Designing a minibinder for a plant NAD(P)-binding protein

The target is an NAD(P)-binding domain-containing protein from flowering plants (Mesangiospermae), possibly just one domain of it.

Target sequence: MVHPEGRLGEAPRPELREHGRISGACFDAARGITPGLKVRGTDYKTTDGTCIRDYIDVTDLVDAHVKALEHAQLHKVGIYNVGTGKGSSVKEFVEACKKATGVDIKVDFLPRRPGDYAEVFSDPSKILRELNWSAQHTNLQESLQVAWRWQKAHRDGYGTTPLVMSS

The starting design is an 83-residue minibinder: MPFVNDLDPEEARELRALIRSVTARWLRENGYDPDSGEFRIGARFPVDAEDEDEDFPYPYEDVIRFFDEDEPGEVVIPVRRLQ

The two are predicted to dock like this:
């Protein structure tokens, strides 16, 4: 279990892999644990200059795993890409985080060196064809809202009943 | 941890544990013994590229390949029914 205060005393995450762990960095900034978020790379050849990735909701991965198990065959290993086929940029991801948290998270955009790939997508055609499975949680803001509500409930420790409900 | 491709290594380990738990429960509910060696259960994520996962002992061809080029990411769902 990750206690919300379990990240207390952690330095802001380094910029080594700015395209991973963005939701955690955004949530830390939204909670005031860090002063903001640093995003490196605004000059990629994409619509808004930031990298584009296919973000796969963990619920969808678990569901795909169960679906593959249902189709398991003797002595065969299924290998599937799990993706939405939908690209989202880092800027779009951060905006979805701002909406999900209701916090205008401070973002510092910094340059990156050339050579990183601008877009990486999953191709889920095999899992759709073979297992009749496709991702169902493809709205970034909705997925982030669920994650944010969970993190807030476990960070503060008072479940779902805020003290101000009688007002 | 909302997204598979946005996890740190600790979150990836937690998700793997969840997958194993969900899979084991499904197996028991369907009359199988998850500890029998009849099934291999696991997942490997892009964040695990440098992390040896002793609980994910699949052959090389079962390993998740995540490319840093324009190739699609791949999350292996290694489910093999042995008998």
């Amino acid at each position: 279990m990750v206690h919300p205060e379990g990240r207390l005393g952690e330095a802001p995450r380094p910029e080594l892999r700015e395209h991973g762990r963005i939701s955690g960095a955004c949530f830390d900034a939204a909670r005031g644990i860090t002063p903001g978020l640093k995003v490196r790379g605004t000059d990629y050849k994409t619509t808004d200059g930031t990298c584009i990735r296919d973000y796969i909701d963990v619920t969808d991965l678990v569901d795909a795993h169960v679906k593959a198990l249902e189709h398991a065959q003797l002595h065969k290993v299924g290998i599937y890409n799990v993706g939405t086929g939908k690209g989202s940029s880092v800027k779009e991801f951060v905006e979805a985080c701002k909406k999900a948290t209701g916090v205008d998270i401070k973002v510092d955009f910094l340059p990156r060196r050339p050579g990183d790939y601008a877009e990486v997508f999953s191709d889920p055609s095999k899992i759709l064809r073979e297992l009749n499975w496709s991702a169902q949680h493809t709205n970034l803001q909705e997925s982030l809202q669920v994650a944010w509500r969970w993190q807030k409930a476990h960070r503060d420790g008072y479940g779902t009943t805020p003290l101000v409900m009688s007002s | 941890m909302p997204f598979v491709n946005d996890l740190d290594p600790e979150e990836a380990r937690e998700l793997r544990a969840l997958i194993r738990s969900v899979t084991a429960r499904w197996l028991r509910e369907n009359g199988y013994d998850p500890d029998s060696g009849e099934f291999r259960i696991g997942a490997r994520f892009p964040v695990d590229a440098e992390d040896e996962d002793e609980d994910f002992p699949y052959p090389y061809e079962d390993v998740i390949r995540f490319f840093d080029e324009d190739e699609p990411g791949e999350v292996v769902i290694p489910v093999r029914r042995l008998q």

Its N-terminal loop lies along the target's Asp54 to Val58, with binder Phe3 in a largely hydrophobic pocket and binder Asp6 hydrogen bonding to the target's Arg21 to Ser23. Its first helix rests against the target helix carrying Leu61, Val62, His65 and Leu69, and its second strand reaches the target's Ala68 and Ala72.

All structures and outcomes here come from a prediction model, and real binding may differ. Each design edits the best design so far, and its edits are carried forward only if predicted binding improves.

Suppose someone swaps in V79M, where Val79 in the binder's second strand touches the target's Ala72. Would that be an upgrade for binding?

Prediction: Yes, a large upgrade, and the edit is kept. Met79 itself makes no lasting contact, but the binder shifts, bringing its Phe39 against the target's Ala72 and its Ile41 against the target's His65 and Leu69. The benefit probably comes indirectly, through this hydrophobic packing by the first strand.

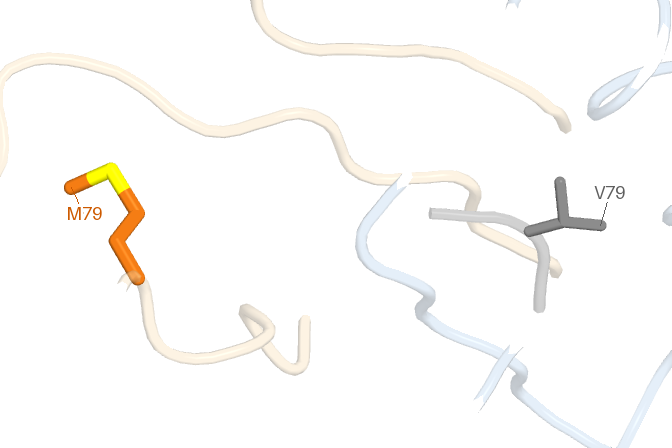
V79M with the old binder laid onto the new pose, old side chain gray and new orange; target residues, blue in these close-ups, are too distant to draw. Throughout, dashed lines are the polar contacts of just the one model drawn; the text follows the consensus of the predictions, so the two can differ.

True or false: with I19F, F39L, D68A and R80Q, the binder no longer binds as well as the best design so far. Ile19 touches the target's Leu61 and His65, and Phe39 its Ala72 and Leu74. Asp68 hydrogen bonds to the target's His75, and Arg80 forms a salt bridge with its Asp123.

Prediction: True, it binds far less well. Phe19 adds the target's Val62, but Leu39 keeps only Ala72, Ala68 loses the hydrogen bonds and Gln80 merely grazes the target's Leu74. The pose shifts, and the loss cannot be assigned to one edit.

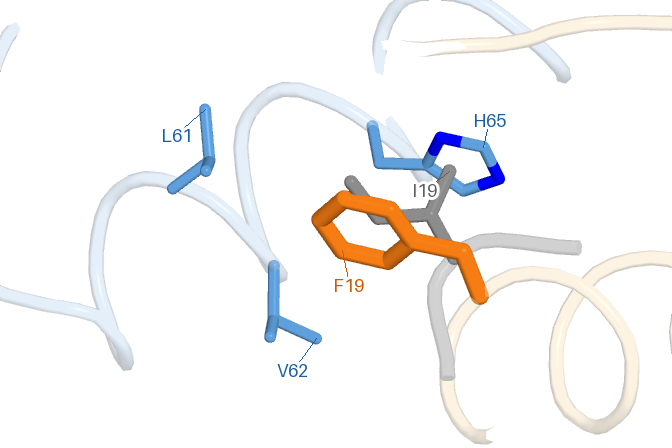
I19F with the target's Leu61, Val62 and His65.

Would V22L, F67E, R80Q and Q83E leave the binder binding any differently? Val22 rests on the target's Val62, Arg80 pairs with its Asp123, and Phe67 and Gln83 brush its Val77 and Tyr117, respectively.

Prediction: Yes, more weakly. Leu22 only skims the target's Val62, and the other new residues hold no stable contact. As the binder moves, its Ile19 leaves the target's Leu61 and its Phe39 leaves Ala72, so poorer hydrophobic packing may contribute.

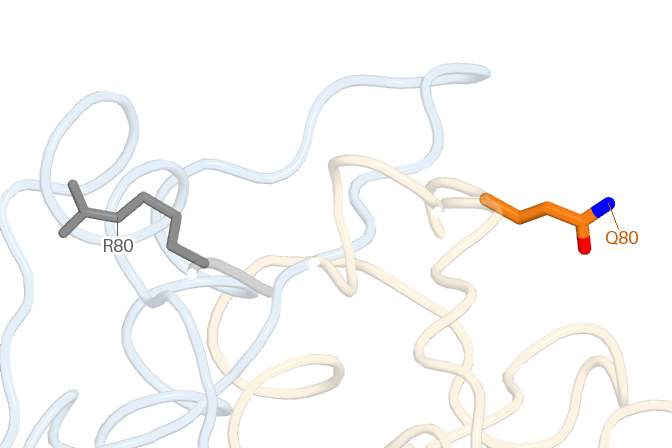
R80Q with the old binder laid onto the new pose and no target residue near enough to draw.

Suppose Arg65, in the binder's second helix and against the target's Ile79, receives the edit R65K. Is that an upgrade?

Prediction: No, more of a wash, so Arg65 stays. Lys65 makes no lasting contact, and a shift breaks the salt bridge between binder Arg80 and target Asp123. Neither interaction seems essential in this pose.

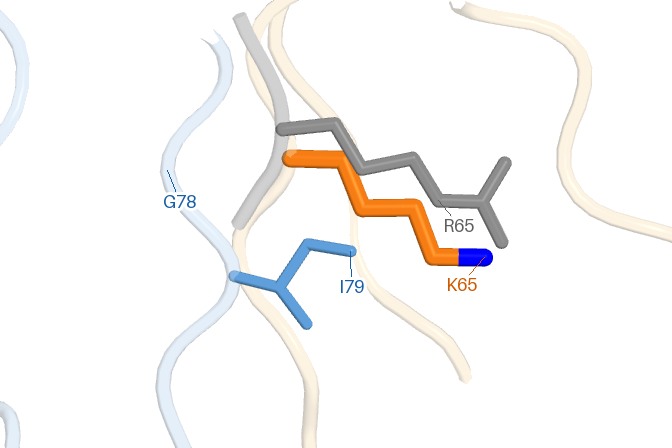
R65K with the target's Gly78 and Ile79.

True or false: with R81F, the binder no longer binds as well. Binder Arg81 lies against the target's Tyr117 and hydrogen bonds to it.

Prediction: True, it binds much less well. Phe81 finds no stable partner, and the binder takes a different pose. A phenyl ring cannot replace arginine's hydrogen bond, which may have helped position this strand.

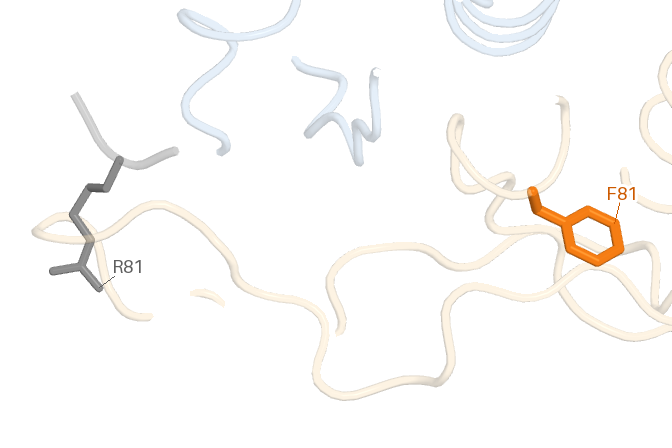
R81F with the old binder laid onto the new pose and no target residue within drawing range.

Would D6W change how well the binder binds? Its Asp6 touches the target's Arg21 and hydrogen bonds to the backbone of Ile22 and Ser23 and to the Ser23 side chain.

Prediction: Yes, it binds far more weakly, and the model cannot place it reliably. A small carboxylate is well suited to accepting hydrogen bonds from backbone amides and a hydroxyl. Tryptophan cannot do the same and is probably too bulky here.

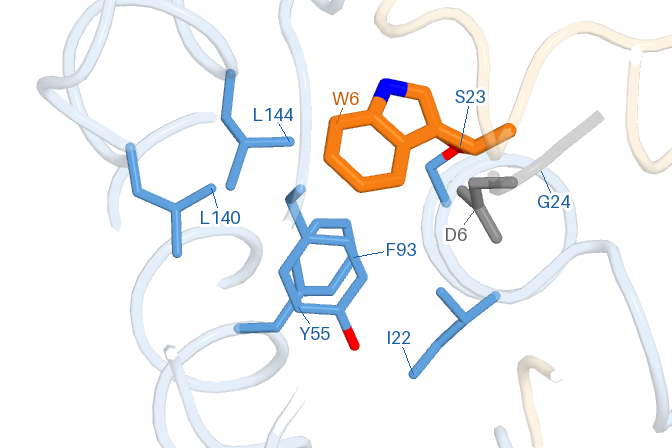
D6W with target residues including Ile22, Ser23, Gly24 and Tyr55.

Suppose D8V, I19M, V22F and V76L go in together. Asp8 has no steady partner, Ile19 touches the target's Leu61 and His65, Val22 its Val62, and Val76 grazes its Ile79. Would that be an upgrade?

Prediction: No, a large downgrade. Met19 keeps only the target's His65, Phe22 moves to its Val66 and Leu69, Val8 brushes its Arg21, and Leu76 holds nothing. Binder Asp68 and Arg80 also lose polar links. The larger helix side chains may together unseat the binder, though no edit is isolated.

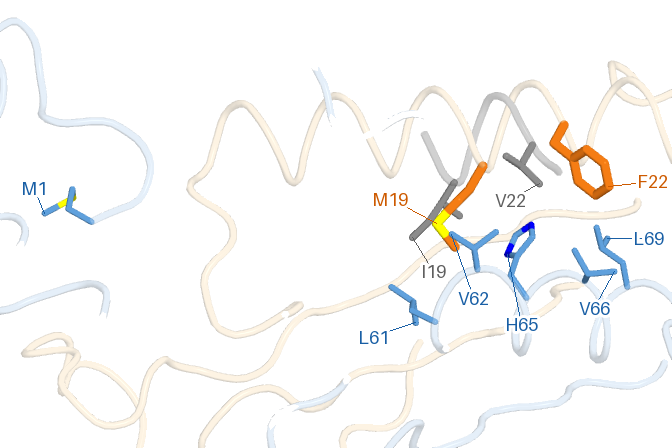
I19M and V22F with target residues including Leu61, Val62, His65, Val66 and Leu69.

True or false: with L7E, the binder no longer binds as well. Binder Leu7 only lightly touches the target's Arg21 and Val58.

Prediction: True, it binds less well. Glu7 just grazes the target's Gly20, while binder Asn5 loses its hold on the target's Asp54 and Tyr55, and binder Asp6 slips off Arg21. Leucine probably helps shape the loop for its neighbors.

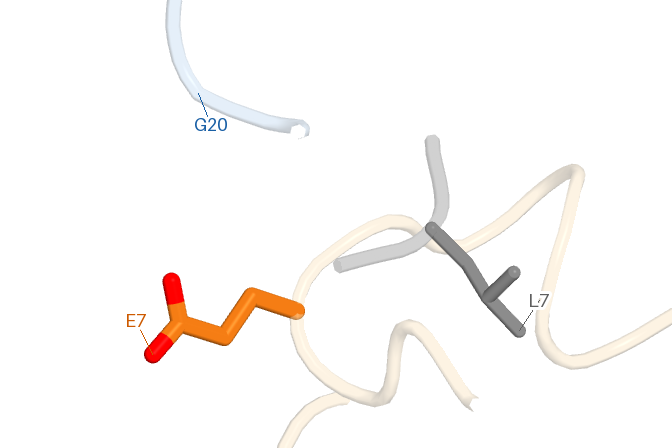
L7E with the old binder laid onto the new pose, beside the target's Gly20.

Would F45T make any difference to binding? Phe45 sits in a binder loop, against the target's Leu61.

Prediction: Yes, binding is weaker. Thr45 makes no lasting contact, and the shifted binder loses packing from its Phe39 and Ile64 to the target's Ala72, Ala64 and His65. Threonine is likely too short and polar to fill the ring's place in this pose.

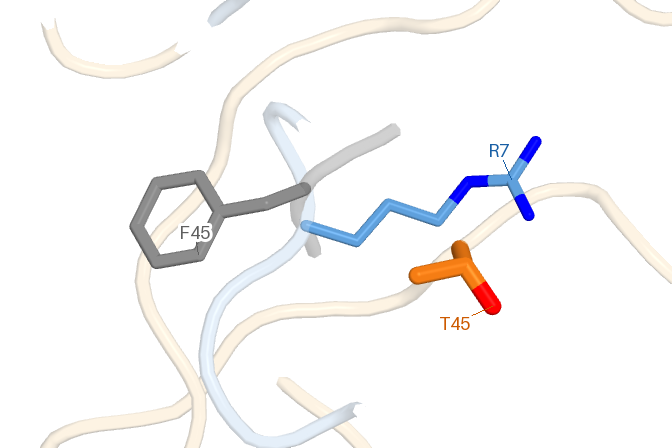
F45T with the old binder laid onto the new pose, beside the target's Arg7.

Suppose someone introduces F3N, V4Y, F45Y and P57F. Phe3 nestles among the target's Tyr55, Ile56, Asp57, Phe93, Leu140, Ser143 and Leu144. Val4 pairs backbones with the target's Ile56 and touches its Val58 and Leu61. Phe45 also meets that Leu61, and Pro57 has no regular partner. Is this an upgrade?

Prediction: No, a steep downgrade, with no dependable pose. Putting a small polar asparagine in the hydrophobic pocket is a plausible cause, as is crowding by Tyr4, but the effects cannot be separated.

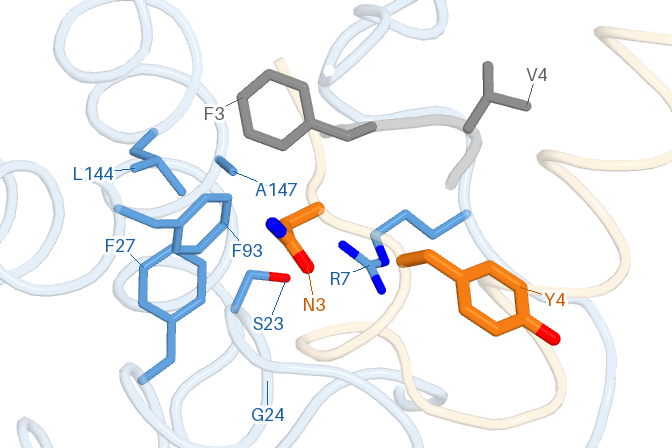
F3N and V4Y laid onto the earlier design's pose, with target residues including Phe27, Phe93, Leu144 and Ala147.

True or false: with F67I, D70A, P78L and R80E, the binder no longer binds as well. Phe67 and Asp70 brush the target's Val77 and His75, respectively. Pro78 makes a backbone hydrogen bond to the target's Asn81, and Arg80 a salt bridge to its Asp123.

Prediction: False; it binds better now, and all four edits are kept. In a different pose, Leu78 lies against the target's Val77 and Ile79, and Glu80 against that Val77, while Ile67 and Ala70 have no steady contacts. Replacing proline frees a backbone amide and may help the strand pair with the target's, though the credit belongs to the set.

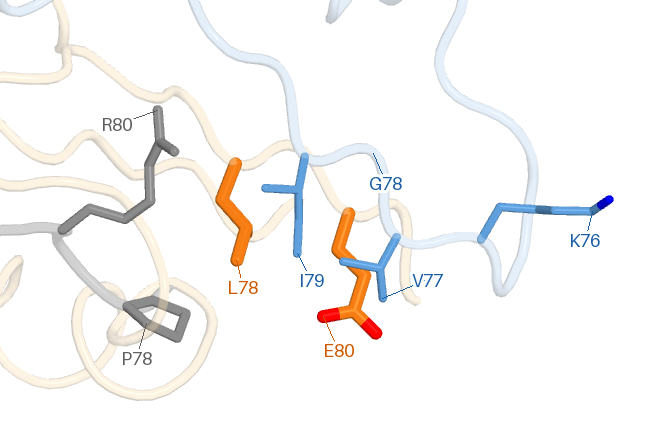
R80E and P78L with the old binder laid onto the new pose, beside the target's Lys76, Val77, Gly78 and Ile79.

Would M79V, restoring the original residue, leave the binder binding any differently? Binder Met79 now touches the target's Ala68 and Leu69 and pairs backbones with its Gly78.

Prediction: Yes, more strongly, and this becomes the best design so far. Val79 keeps those contacts and adds the target's His65. Binder Gly42 gains a backbone hydrogen bond to that histidine, and binder Phe56 reaches the target's Ile79, though some packing elsewhere is lost. Compact, strand-favoring valine seems to suit the new pose, whereas methionine was favored earlier.

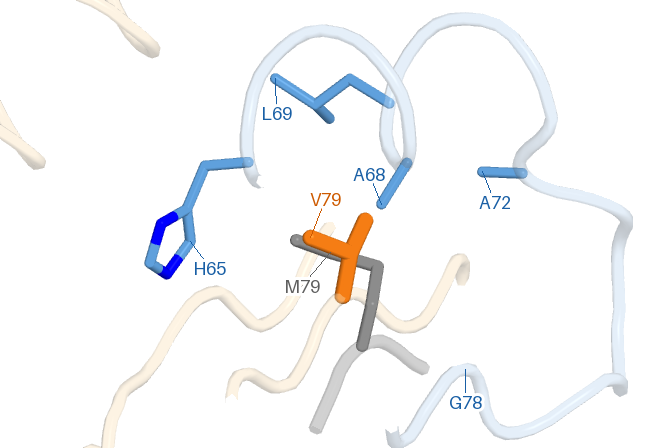
M79V with the target's His65, Ala68, Leu69, Ala72 and Gly78.

Suppose the next edit is V79T, replacing the valine that meets the target's His65, Ala68 and Leu69. Would that be an upgrade?

Prediction: No, a downgrade. Thr79 keeps the target's Ala68 and the backbone bond to Gly78 but loses His65 and Leu69, and the new contacts of binder Gly42 and Phe56 disappear. Threonine has nearly valine's shape, so its hydroxyl is probably unwelcome on this hydrophobic patch.

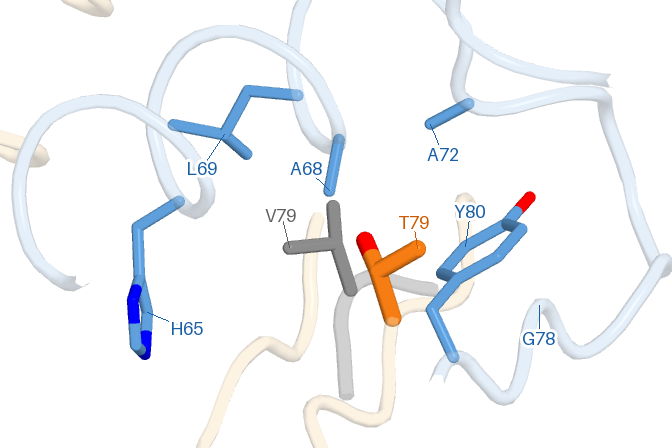
V79T with the target's His65, Ala68, Leu69, Ala72, Gly78 and Tyr80.

True or false: with L15Q, D48G, F56D and V79I, the binder no longer binds as well. Leu15 touches the target's Val58 and Leu61, Phe56 its Ile79, and Val79 its His65, Ala68 and Leu69. Asp48 has no steady partner.

Prediction: True, it binds less well. Gln15 hydrogen bonds to the backbone of the target's Val58 but loses Leu61, and binder Ile79 loses the target's His65. Gly48 and Asp56 hold nothing, and binder Tyr58 leaves the target's Val77 and Ile79. Reduced hydrophobic packing probably outweighs the new bond.

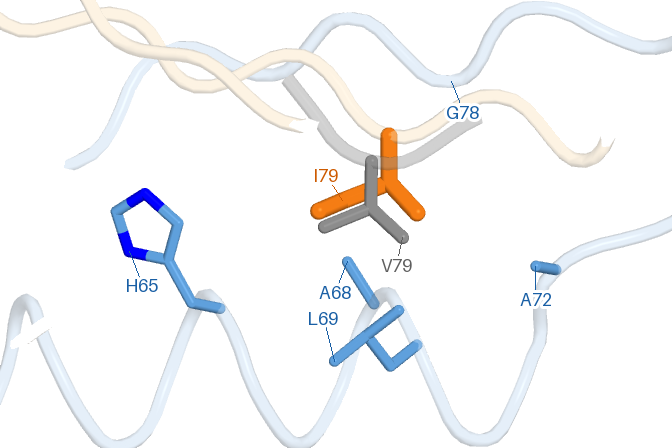
V79I with the target's His65, Ala68, Leu69, Ala72 and Gly78.

Would V22F alone make the binder bind any differently? Its Val22 rests on the target's Val62.

Prediction: No, essentially no differently, so valine stays. Phe22 meets the same partner, and binder Leu27 gains the target's Leu69. This pose appears to have room for the ring without profiting from it.

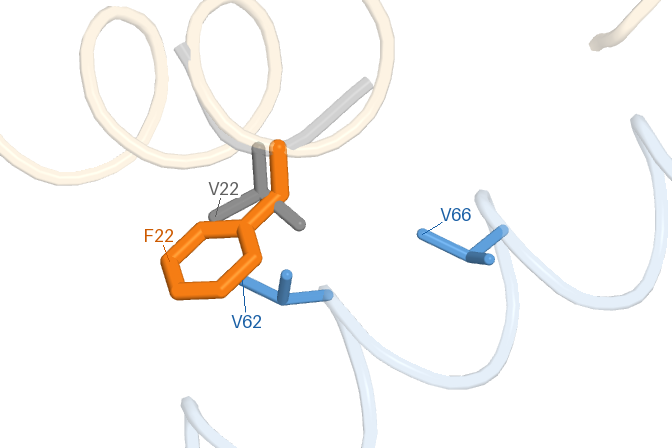
V22F with the target's Val62 and Val66.

Suppose G42A is made in the binder's first strand, where the Gly42 backbone hydrogen bonds to the target's His65. Is that an upgrade?

Prediction: No, about even, and glycine stays. Ala42 retains the bond, which needs no side chain. Binder Arg44 gains a hydrogen bond to the backbone of the target's Leu8 but also nears its like-charged Arg13, and these effects may cancel.

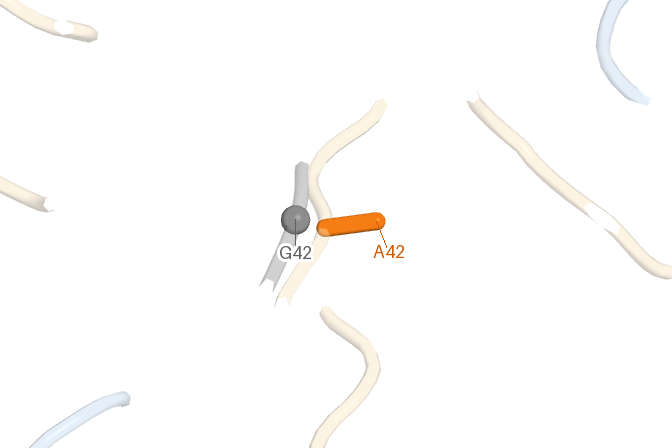
G42A, with no target residue close enough to draw.

True or false: with M1W, Y60I, G73Y and L78T, the binder no longer binds as well. Met1 grazes the target's Val58 and Tyr158, Tyr60 touches its Val2 and His3, and Leu78 its Ile79. The Gly73 backbone hydrogen bonds to the target's Asn81.

Prediction: True, it binds far less well. Trp1 settles on the target's Val58 and Thr78 still meets its Ile79, but Ile60 loses its partners and Tyr73 loses the hydrogen bond. Binder Ile41, Phe56 and Phe66 also give up packing. The loop may need glycine's flexibility, although any of the edits could contribute.

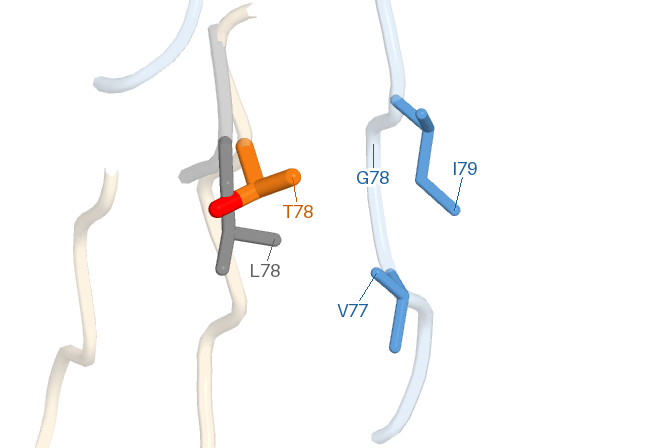
L78T with the target's Val77, Gly78 and Ile79.

Would I67L alter binding? Ile67, in the binder's second helix, now lies against the target's Ile79 and Asn81.

Prediction: No, essentially not, so isoleucine stays. Leu67 keeps both partners and adds the target's Tyr80. Either of these similarly sized hydrophobic side chains seems to serve.

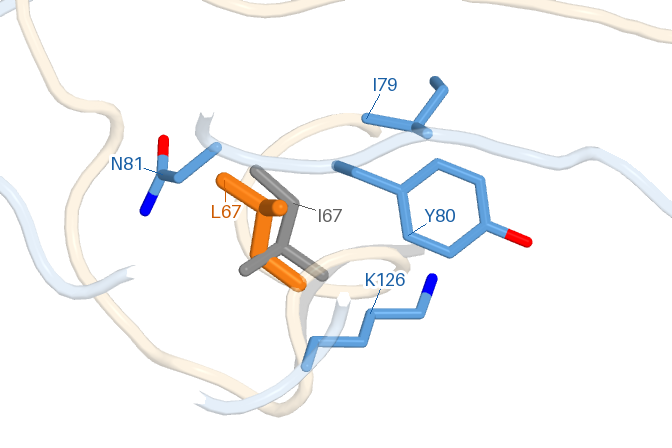
I67L with the target's Ile79, Tyr80, Asn81 and Lys126.

The best design overall is the one made by M79V. It differs from the start by F67I, D70A, P78L and R80E, has a confidently modelled interface, and is predicted to bind far better.

Final sequence: MPFVNDLDPEEARELRALIRSVTARWLRENGYDPDSGEFRIGARFPVDAEDEDEDFPYPYEDVIRFIDEAEPGEVVILVERLQ

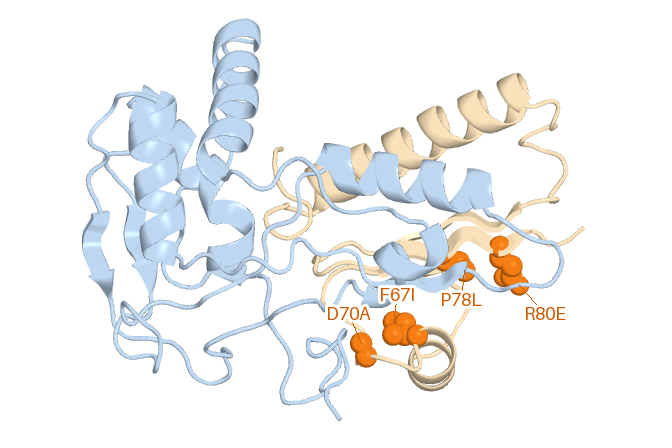
The final complex, with the target pale blue, the binder pale orange and side chains that differ from the start as orange spheres.

What does this target want from a binder? The predictions favor an N-terminal loop with aromatic Phe3 in the pocket formed by the target's Tyr55, Phe93, Leu140 and Leu144, Val4 paired with the target's Ile56, and a small hydrogen bond acceptor, Asp6, at the target's Ile22 and Ser23. Leu7 is preferred to a charged residue beside it.

Along the target helix from Leu61 to Ala72, they favor hydrophobic side chains such as binder Leu15, Ile19, Val22, Trp26, Phe39 and Ile41. They also favor backbone pairing of binder Val75, Ile77 and Val79 with the target's Val82, Tyr80 and Gly78, while binder Phe56, Tyr58, Phe66, Ile67 and Leu78 cover the target's Ile79. In this pose, binder position 79 does best with valine, and positions 22, 42 and 67 tolerate the nonpolar swaps tried.

The predictions argue against bulk at binder position 6, polar replacements at 7, 45 and 79, and phenylalanine at 81, with the caution that a position's preference can change when the pose does.